The target was the Na+-translocating membrane potential-generating system MpsC domain-containing protein from Bacillota, possibly a single domain of it.

Target sequence: MTKERMNAIRIIDELIAYFFAQQITDINIDLDYGLSQTEISVQGPCKEEPADLDQLEDVLNSERQEELEEYYSSLLGENRNYHELNLLGALVDGADITFDNQQLSITVYRKRS

Starting minibinder: HSFDYLRFNLDEMEDLFDVVIRDADDDDRDRLRAAYRDFMYYFELFRDSGDPEFEEEFRAVARYFFRIFLYFFLAFADN

The two are predicted to dock like this:
């Protein structure tokens, strides 16, 4: 349970950082902390589709690895460099990304073990 | 009463405090409100300036605030 709280915090922090990198500050966050799955959704206005959405979707839908999850969980997501997307990929099992009507929406899913 | 679902906007989170920390003692409420004020201060600096220099400070205070906020929310969801 404590591990899942920390992972939810890390996921939210990394998603917010992505939106801030796109200069999006009007952000809505949905957290569904269920018994079998955590679902986190972040949405905000975005004038132009980010160029890296296909890459982001591929990373977030990659198979999660327990060894990397434990390593990245200990880092607390404090280093701002190229492996920020790999950190999210290590914490989530899948994602739905949409860009429509000048709104960016990212929803991620994490199964409980 | 526990919350399995939470929806919020970064600007309007204070409306959730009475629901999320209803049963918390006064010291824990004060700590959460202080963390929220720090979060909003740096959020507004980052939003208004657009300066990446404030991003690191904002992320640090946001992480601290969300850790406390989600601790209370998820503690009630646990039982």
């Amino acid at each position: 349970m404590t591990k899942e709280r920390m992972n939810a915090i890390r996921i939210i922090d990394e998603l917010i950082a992505y939106f801030f990198a796109q200069q999006i500050t009007d952000i809505n966050i949905d957290l569904d902390y269920g018994l079998s799955q955590t679902e986190i959704s972040v949405q905000g206005p975005c004038k132009e589709e980010p160029a890296d959405l296909d890459q982001l979707e591929d990373v977030l839908n990659s198979e999660r690895q327990e060894e990397l999850e434990e390593y990245y969980s200990s880092l607390l997501g404090e280093n701002r460099n190229y492996h920020e997307l790999n950190l999210l990929g290590a914490l989530v099992d899948g994602a739905d990304i949409t860009f429509d009507n000048q709104q960016l929406s990212i929803t991620v899913y994490r199964k409980r073990s | 009463h526990s919350f399995d679902y939470l929806r919020f906007n970064l600007d309007e989170m204070e409306d959730l405090f009475d629901v999320v920390i209803r049963d918390a003692d006064d010291d824990d409420r004060d700590r959460l409100r202080a963390a929220y004020r720090d979060f909003m201060y740096y959020f507004e600096l980052f939003r208004d300036s657009g300066d990446p220099e404030f991003e690191e400070e904002f992320r640090a205070v946001a992480r601290y605030f969300f850790r406390i906020f989600l601790y209370f929310f998820l503690a009630f969801a646990d039982n």

None of these binders was made or assayed; all structures and effects on binding were computed.

## Variant 1: R47M, R63M

Binder Arg47, in helix 2, lay against target Thr25, while Arg63, in helix 3, formed a salt bridge with target Asp13. Replacing both with methionine reduced predicted binding relative to the starting design, which remained the baseline. No reliable pose emerged. Methionine cannot pair with a carboxylate, so losing the Asp13 bridge was a plausible cause, though either change could have contributed.

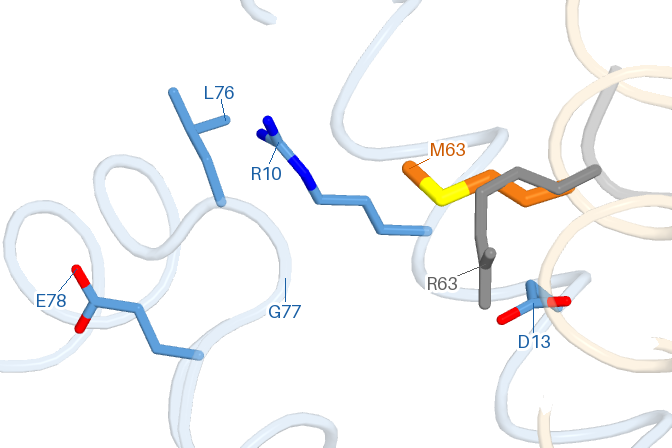
R63M near target Arg10, Asp13 and Glu78, with the old side chain gray, the new one orange and target residues blue. These views use one predicted model apiece and draw its polar contacts as dashes; a bond that most other predictions lack is treated as absent in the text.

## Variant 2: L10V, E56Q, F66W

Leu10, just past the binder's strand, contacted target Phe20 and Ile27 and shared a backbone hydrogen bond with Ile27. In helix 3, Glu56 grazed target Arg80 and Phe66 rested on target Ile16. With these changes, the target was expected to find the binder a looser partner. The complex could not be modelled with confidence; a shorter valine and a bulkier tryptophan may have fitted this hydrophobic patch poorly.

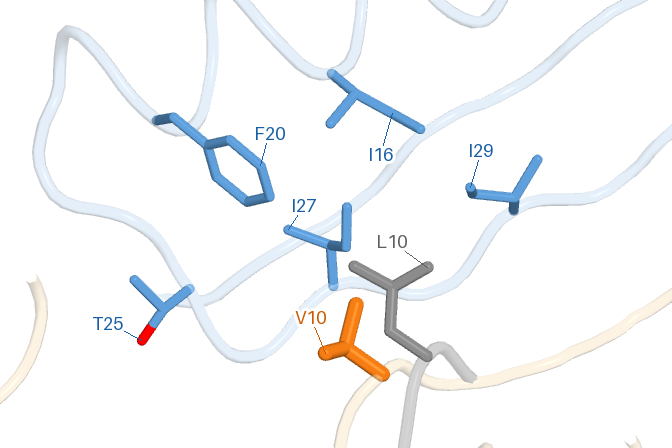
L10V beside target Ile16, Phe20, Ile27 and Ile29.

## Variant 3: F46Y, R59Q

Phe46, in binder helix 2, touched target Phe20 and Thr25. Arg59, in helix 3, bridged to target Asp13 and Glu14 and leaned on Ala17. The changes probably left predicted recognition intact, and the baseline stood. Tyr46 hydrogen-bonded to the target's Phe20 backbone and contacted Gln23 and Thr25, while Gln59 bonded to the Ala17 backbone. These new interactions may have offset the lost charge pairing.

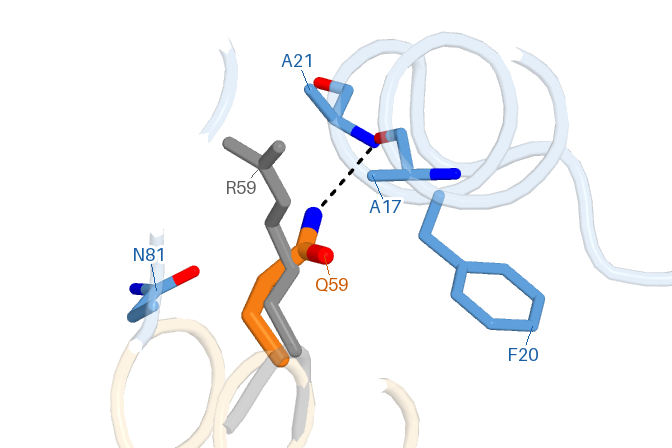
R59Q near target Ala17, Phe20 and Ala21, with the old binder superposed on the new pose.

## Variant 4: L10Y, F73M

Binder Leu10 sat against target Phe20 and Ile27, whereas Phe73, in helix 3, had no consistent contact. For predicted binding, the pair was inconsequential and was not kept. Neither new residue engaged the target steadily, and binder Asn9 lost its hydrogen bonds to target Asp26 and Ile27. Why those losses cost so little was unclear.

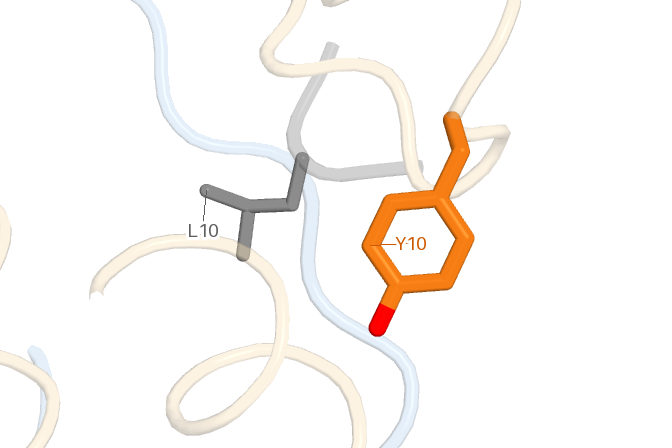
L10Y, with the old binder superposed on the new pose and no target residue near enough to draw.

## Variant 5: L6V, F8W

In the binder's strand, Leu6 and Phe8 made backbone hydrogen bonds to target Leu31 and Ile29, respectively, and the Phe8 ring also touched Ile29. The modelled variant looked neither better nor worse than the baseline. Val6 and Trp8 preserved all these interactions, probably because strand pairing uses main-chain atoms and both residues suit a β-strand.

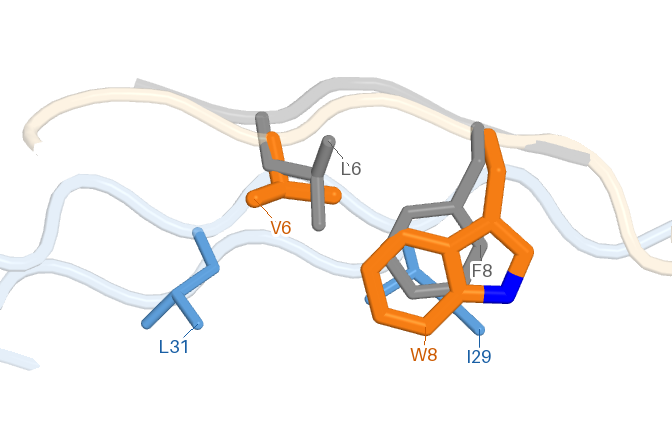
L6V and F8W opposite target Ile29 and Leu31.

## Variant 6: D4R, F8W, E56Q

Binder Asp4 paired through its backbone with target Tyr33, Phe8 lay on Ile29, and Glu56 brushed Arg80. Together the changes did essentially nothing to predicted binding. The strand contacts survived, Gln56 had no steady partner, and binder Arg59 picked up target Glu84. Position 4 apparently tolerated a charge reversal because its contact was through the main chain. E56Q now seemed an unlikely culprit in variant 2.

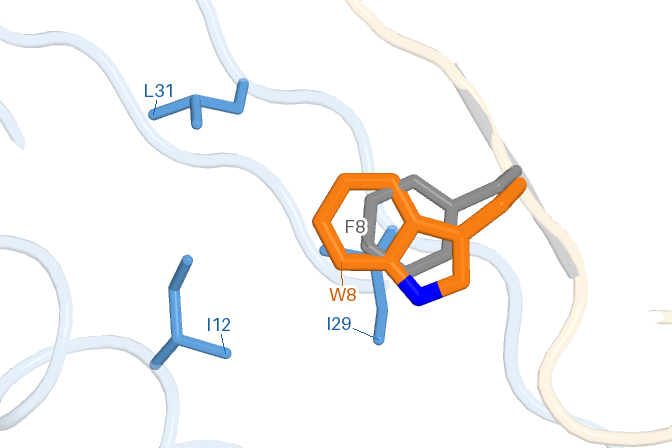
F8W beside target Ile12, Ile29 and Leu31.

## Variant 7: Y5V, F73V

Tyr5, on the binder's strand, hydrogen-bonded to target Asp30 and lay across Asp30 and Asp32; Phe73 had no regular partner. With valine at both sites, the target was predicted to find an unchanged partner, so the starting design remained the baseline. Val5 kept only the Asp32 contact and Val73 made none, suggesting that the tyrosine's hydrogen bond was dispensable.

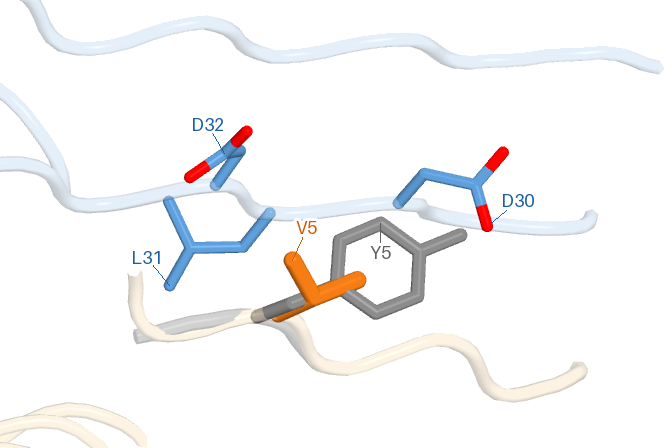
Y5V facing target Asp30, Leu31 and Asp32.

## Variant 8: D4G, D78Q

Binder Asp4 was backbone-bonded to target Tyr33. Asp78, at the end of helix 3, touched target Met1 and formed a salt bridge with target Arg5. The changes probably enhanced predicted recognition, and both entered the baseline.

Gly4 retained the backbone bond, Gln78 only skimmed target Arg5, and binder Arg59 again reached target Glu84. The contacts did not explain the gain, since that bridge had also appeared in variant 6. Shedding negative charge might have helped against an acidic target, although D4R had brought no evident benefit.

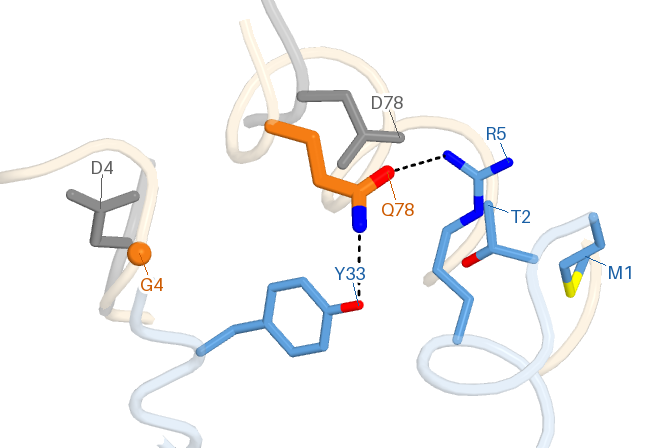
D4G and D78Q with target Met1, Arg5 and Tyr33.

## Variant 9: Y5Q, R63E, F73H

In the new baseline, binder Tyr5 contacted target Asp30 and Asp32, Arg63 paired with target Asp13 and Glu14, and Phe73 still lacked a partner. The combination was harmful to predicted binding and was dropped. It gave no trustworthy pose. Positions 5 and 73 had tolerated replacement before, so suspicion fell on Glu63, which would turn attraction to the target's carboxylates into repulsion.

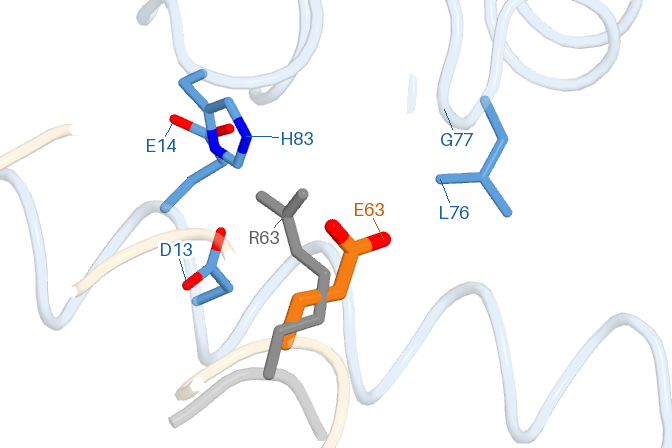
R63E near target Asp13, Glu14 and His83.

## Variant 10: L6A, R47T, E55Q

Binder Leu6 paired with the backbone of target Leu31, Arg47 rested on Thr25, and Glu55, in helix 3, lightly touched Ala17, Phe20 and Arg80. In the prediction, this looked like a far worse binder than the baseline. Its placement was too uncertain to interpret. Alanine favors a strand less than leucine or valine, and threonine disfavors a helix, so the supporting structure may have suffered.

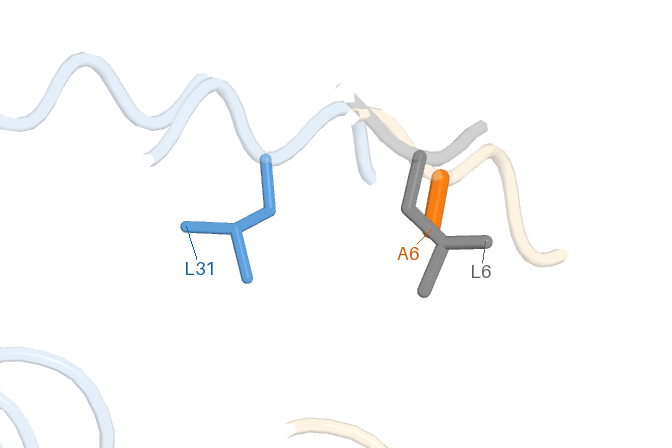
L6A opposite target Leu31.

## Variant 11: Y5K, F8I, R59Q

Binder Tyr5 contacted target Asp30 and Asp32, and Phe8 lay on Ile29. Arg59 touched target Ala17 and bridged to Asp13, Glu14 and Glu84, but also sat near the like-charged Arg80. The variant improved predicted binding, and all three changes joined the baseline.

The pose shifted. Lys5 rested on target Asp32, Ile8 kept the Ile29 interactions, and Gln59 bonded to the Ala17 backbone while packing against Ala17 and Phe20. Binder Arg67 now paired with target Asp13 and Leu70 reached Ile12, although Asn9 lost its bonds to Asp26 and Ile27. Relief of repulsion from Arg80 may have helped, but R59Q had also been in the neutral variant 3, so the credit belonged to the combination.

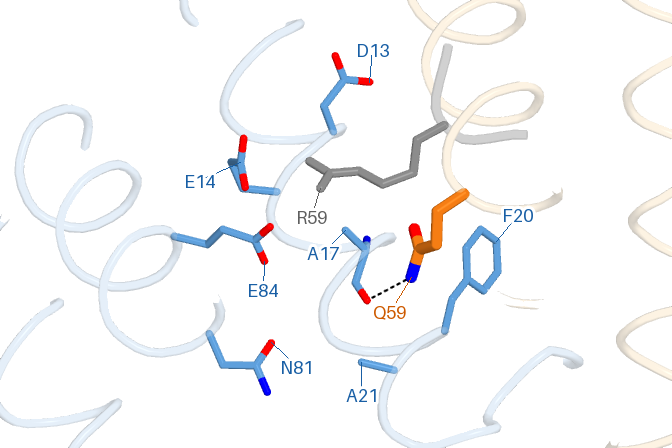
R59Q among target Asp13, Glu14, Ala17, Phe20 and Glu84.

## Variant 12: L10F, A77L

Binder Leu10 still contacted target Phe20 and Ile27, while Ala77, late in helix 3, made no lasting contact. The target was expected to find this variant a looser partner, and it was set aside. Phe10 touched the same side chains but lost the Ile27 backbone bond, and Leu77 found no partner. Binder Phe46, Arg47 and Gln59 also lost interactions, though others formed. The ring may have disturbed neighboring packing, but the similarly bulky Tyr10, which stayed off the target, had been tolerated.

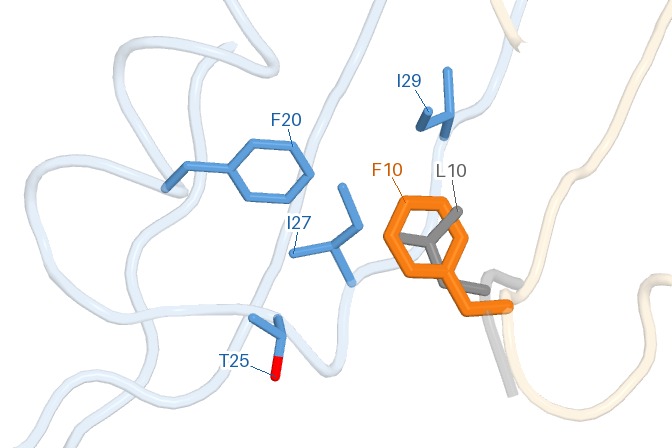
L10F beside target Phe20, Thr25, Ile27 and Ile29.

## Variant 13: R7T, A60K

Arg7, on the binder's strand, lay against target Asn28 and formed a salt bridge with Asp30; Ala60, in helix 3, had no stable contact. The changes probably impaired predicted recognition, leaving the baseline in place. Thr7 hydrogen-bonded to Asp30, and Lys60 did not engage the target. A short, neutral hydroxyl was likely a poor substitute for arginine's reach and charge.

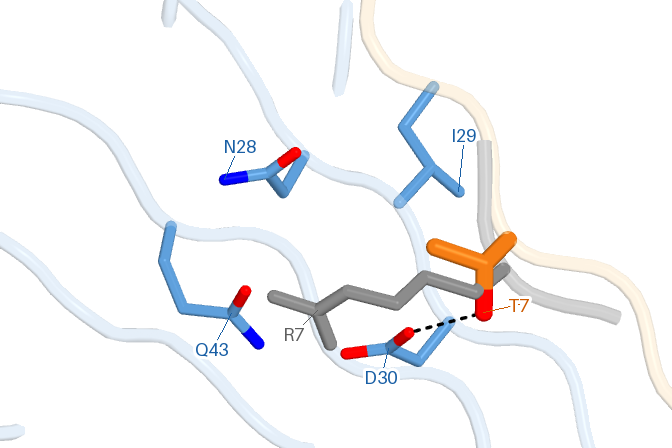
R7T facing target Asn28, Ile29 and Asp30.

## Variant 14: N9Y, L70K

Asn9, ending the binder's strand, hydrogen-bonded to target Asn28, and Leu70, in helix 3, nestled against target Ile9 and Ile12. For predicted binding, the pair was very harmful and was discarded. No dependable pose remained. Burying a charged lysine against isoleucines seemed the likelier problem, though the bulk of Tyr9 could also have mattered.

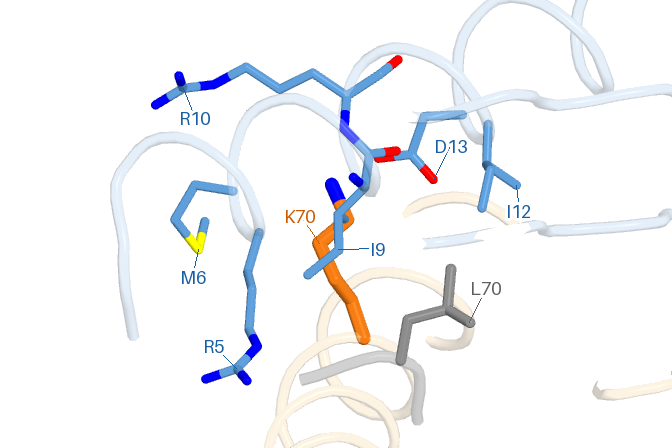
L70K near target Met6, Ile9 and Ile12, with the variant superposed on the earlier design's pose.

## Variant 15: K5R, I8F

Binder Lys5 rested on target Asp32, and Ile8 both packed and backbone-paired with target Ile29. The modelled variant looked like a worse binder than the baseline and was not kept. Yet binder Arg5 added a salt bridge to target Asp30, Phe8 retained the Ile29 interactions, and Asn9 regained its earlier hydrogen bonds. The contacts did not account for the decline, though it hinted that Lys5, Ile8 or both had contributed in variant 11.

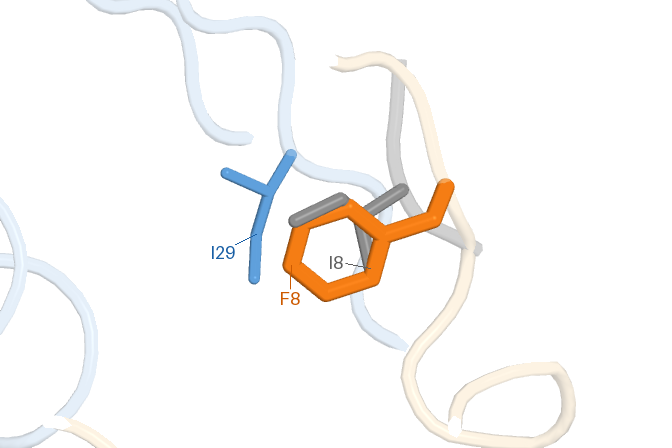
I8F against target Ile29.

## Variant 16: F43G, A62L

Phe43, in binder helix 2, covered target Thr25, and Ala62, in helix 3, just reached target Phe20. The changes sharply reduced predicted binding, and the baseline stood. The variant could not be placed reliably. Glycine would remove an aromatic contact and loosen the helix, while leucine might crowd Phe20; either could explain the result.

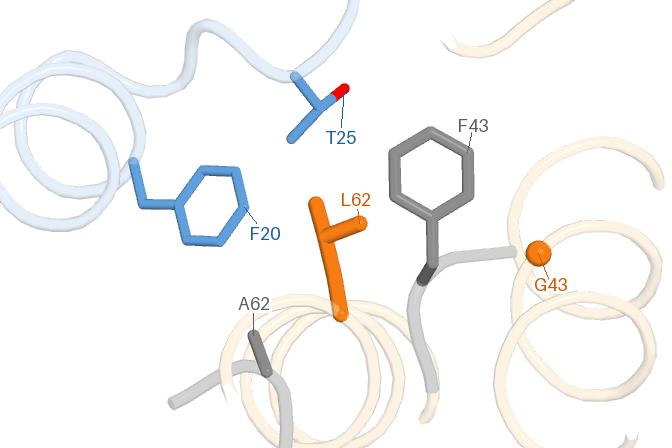
F43G and A62L around target Phe20 and Thr25.

## Variant 17: F3T, D11R

These positions lay in the loops flanking the binder's strand. Phe3 packed and backbone-bonded with target Tyr33, while Asp11 sat close to the like-charged target Asp26. With both changes, the target was predicted to find a far tighter partner, and this became the baseline.

Thr3 contacted target Leu35 instead, Arg11 lay against Asp26 in a salt bridge, and binder Phe66 gained contact with target Phe20. Turning repulsion into attraction at Asp26 was the most natural explanation, although D11R was never tried without F3T.

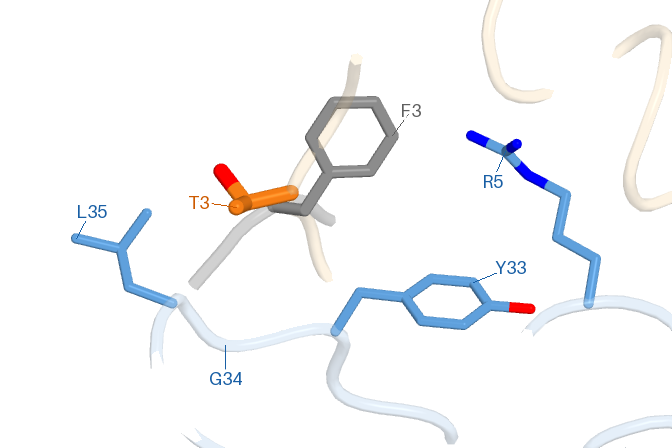
F3T near target Arg5, Tyr33, Gly34 and Leu35.

## The final design

Variant 17 was the best overall, with a confidently modelled interface and predicted binding far better than the start. It carried F3T, D4G, Y5K, F8I, D11R, R59Q and D78Q.

Final sequence: HSTGKLRINLREMEDLFDVVIRDADDDDRDRLRAAYRDFMYYFELFRDSGDPEFEEEFQAVARYFFRIFLYFFLAFAQN

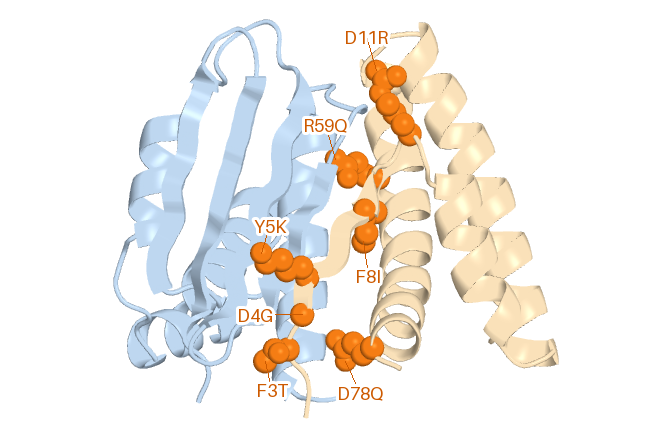
The final complex, with the target pale blue, the binder pale orange and side chains that differ from the start as orange spheres.

## What the target wanted

The predictions favored a binder strand paired with the target's backbone, through positions 4, 6, 8 and 10 opposite Tyr33, Leu31, Ile29 and Ile27. Side chains had some latitude here, but the best design used a small residue at 4 and aliphatic ones at 6, 8 and 10. Beside the target's acidic edge, positive residues were preferred: Lys5 by Asp32, Arg7 at Asp30 and Arg11 at Asp26.

The binder's helices supplied hydrophobic cover, with Phe43, Phe46, Phe58 and Phe66 around target Ile16, Phe20 and Thr25, and Leu70 and Leu74 over Ile9, Ile12 and Leu31. Binder Arg47 lay on Thr25 and Arg63 paired with Glu14 and Glu84; every variant replacing either arginine fared worse. Neutral glutamines suited positions 59 and 78, bonding to the target's Ala17 backbone and Arg5.

The predictions argued against acidic residues at binder positions 11 and 63, a charge at 70, shortened side chains at 7 and 43, and extra bulk at 62 or 66. Because changes always came in groups, each of these preferences remained an inference.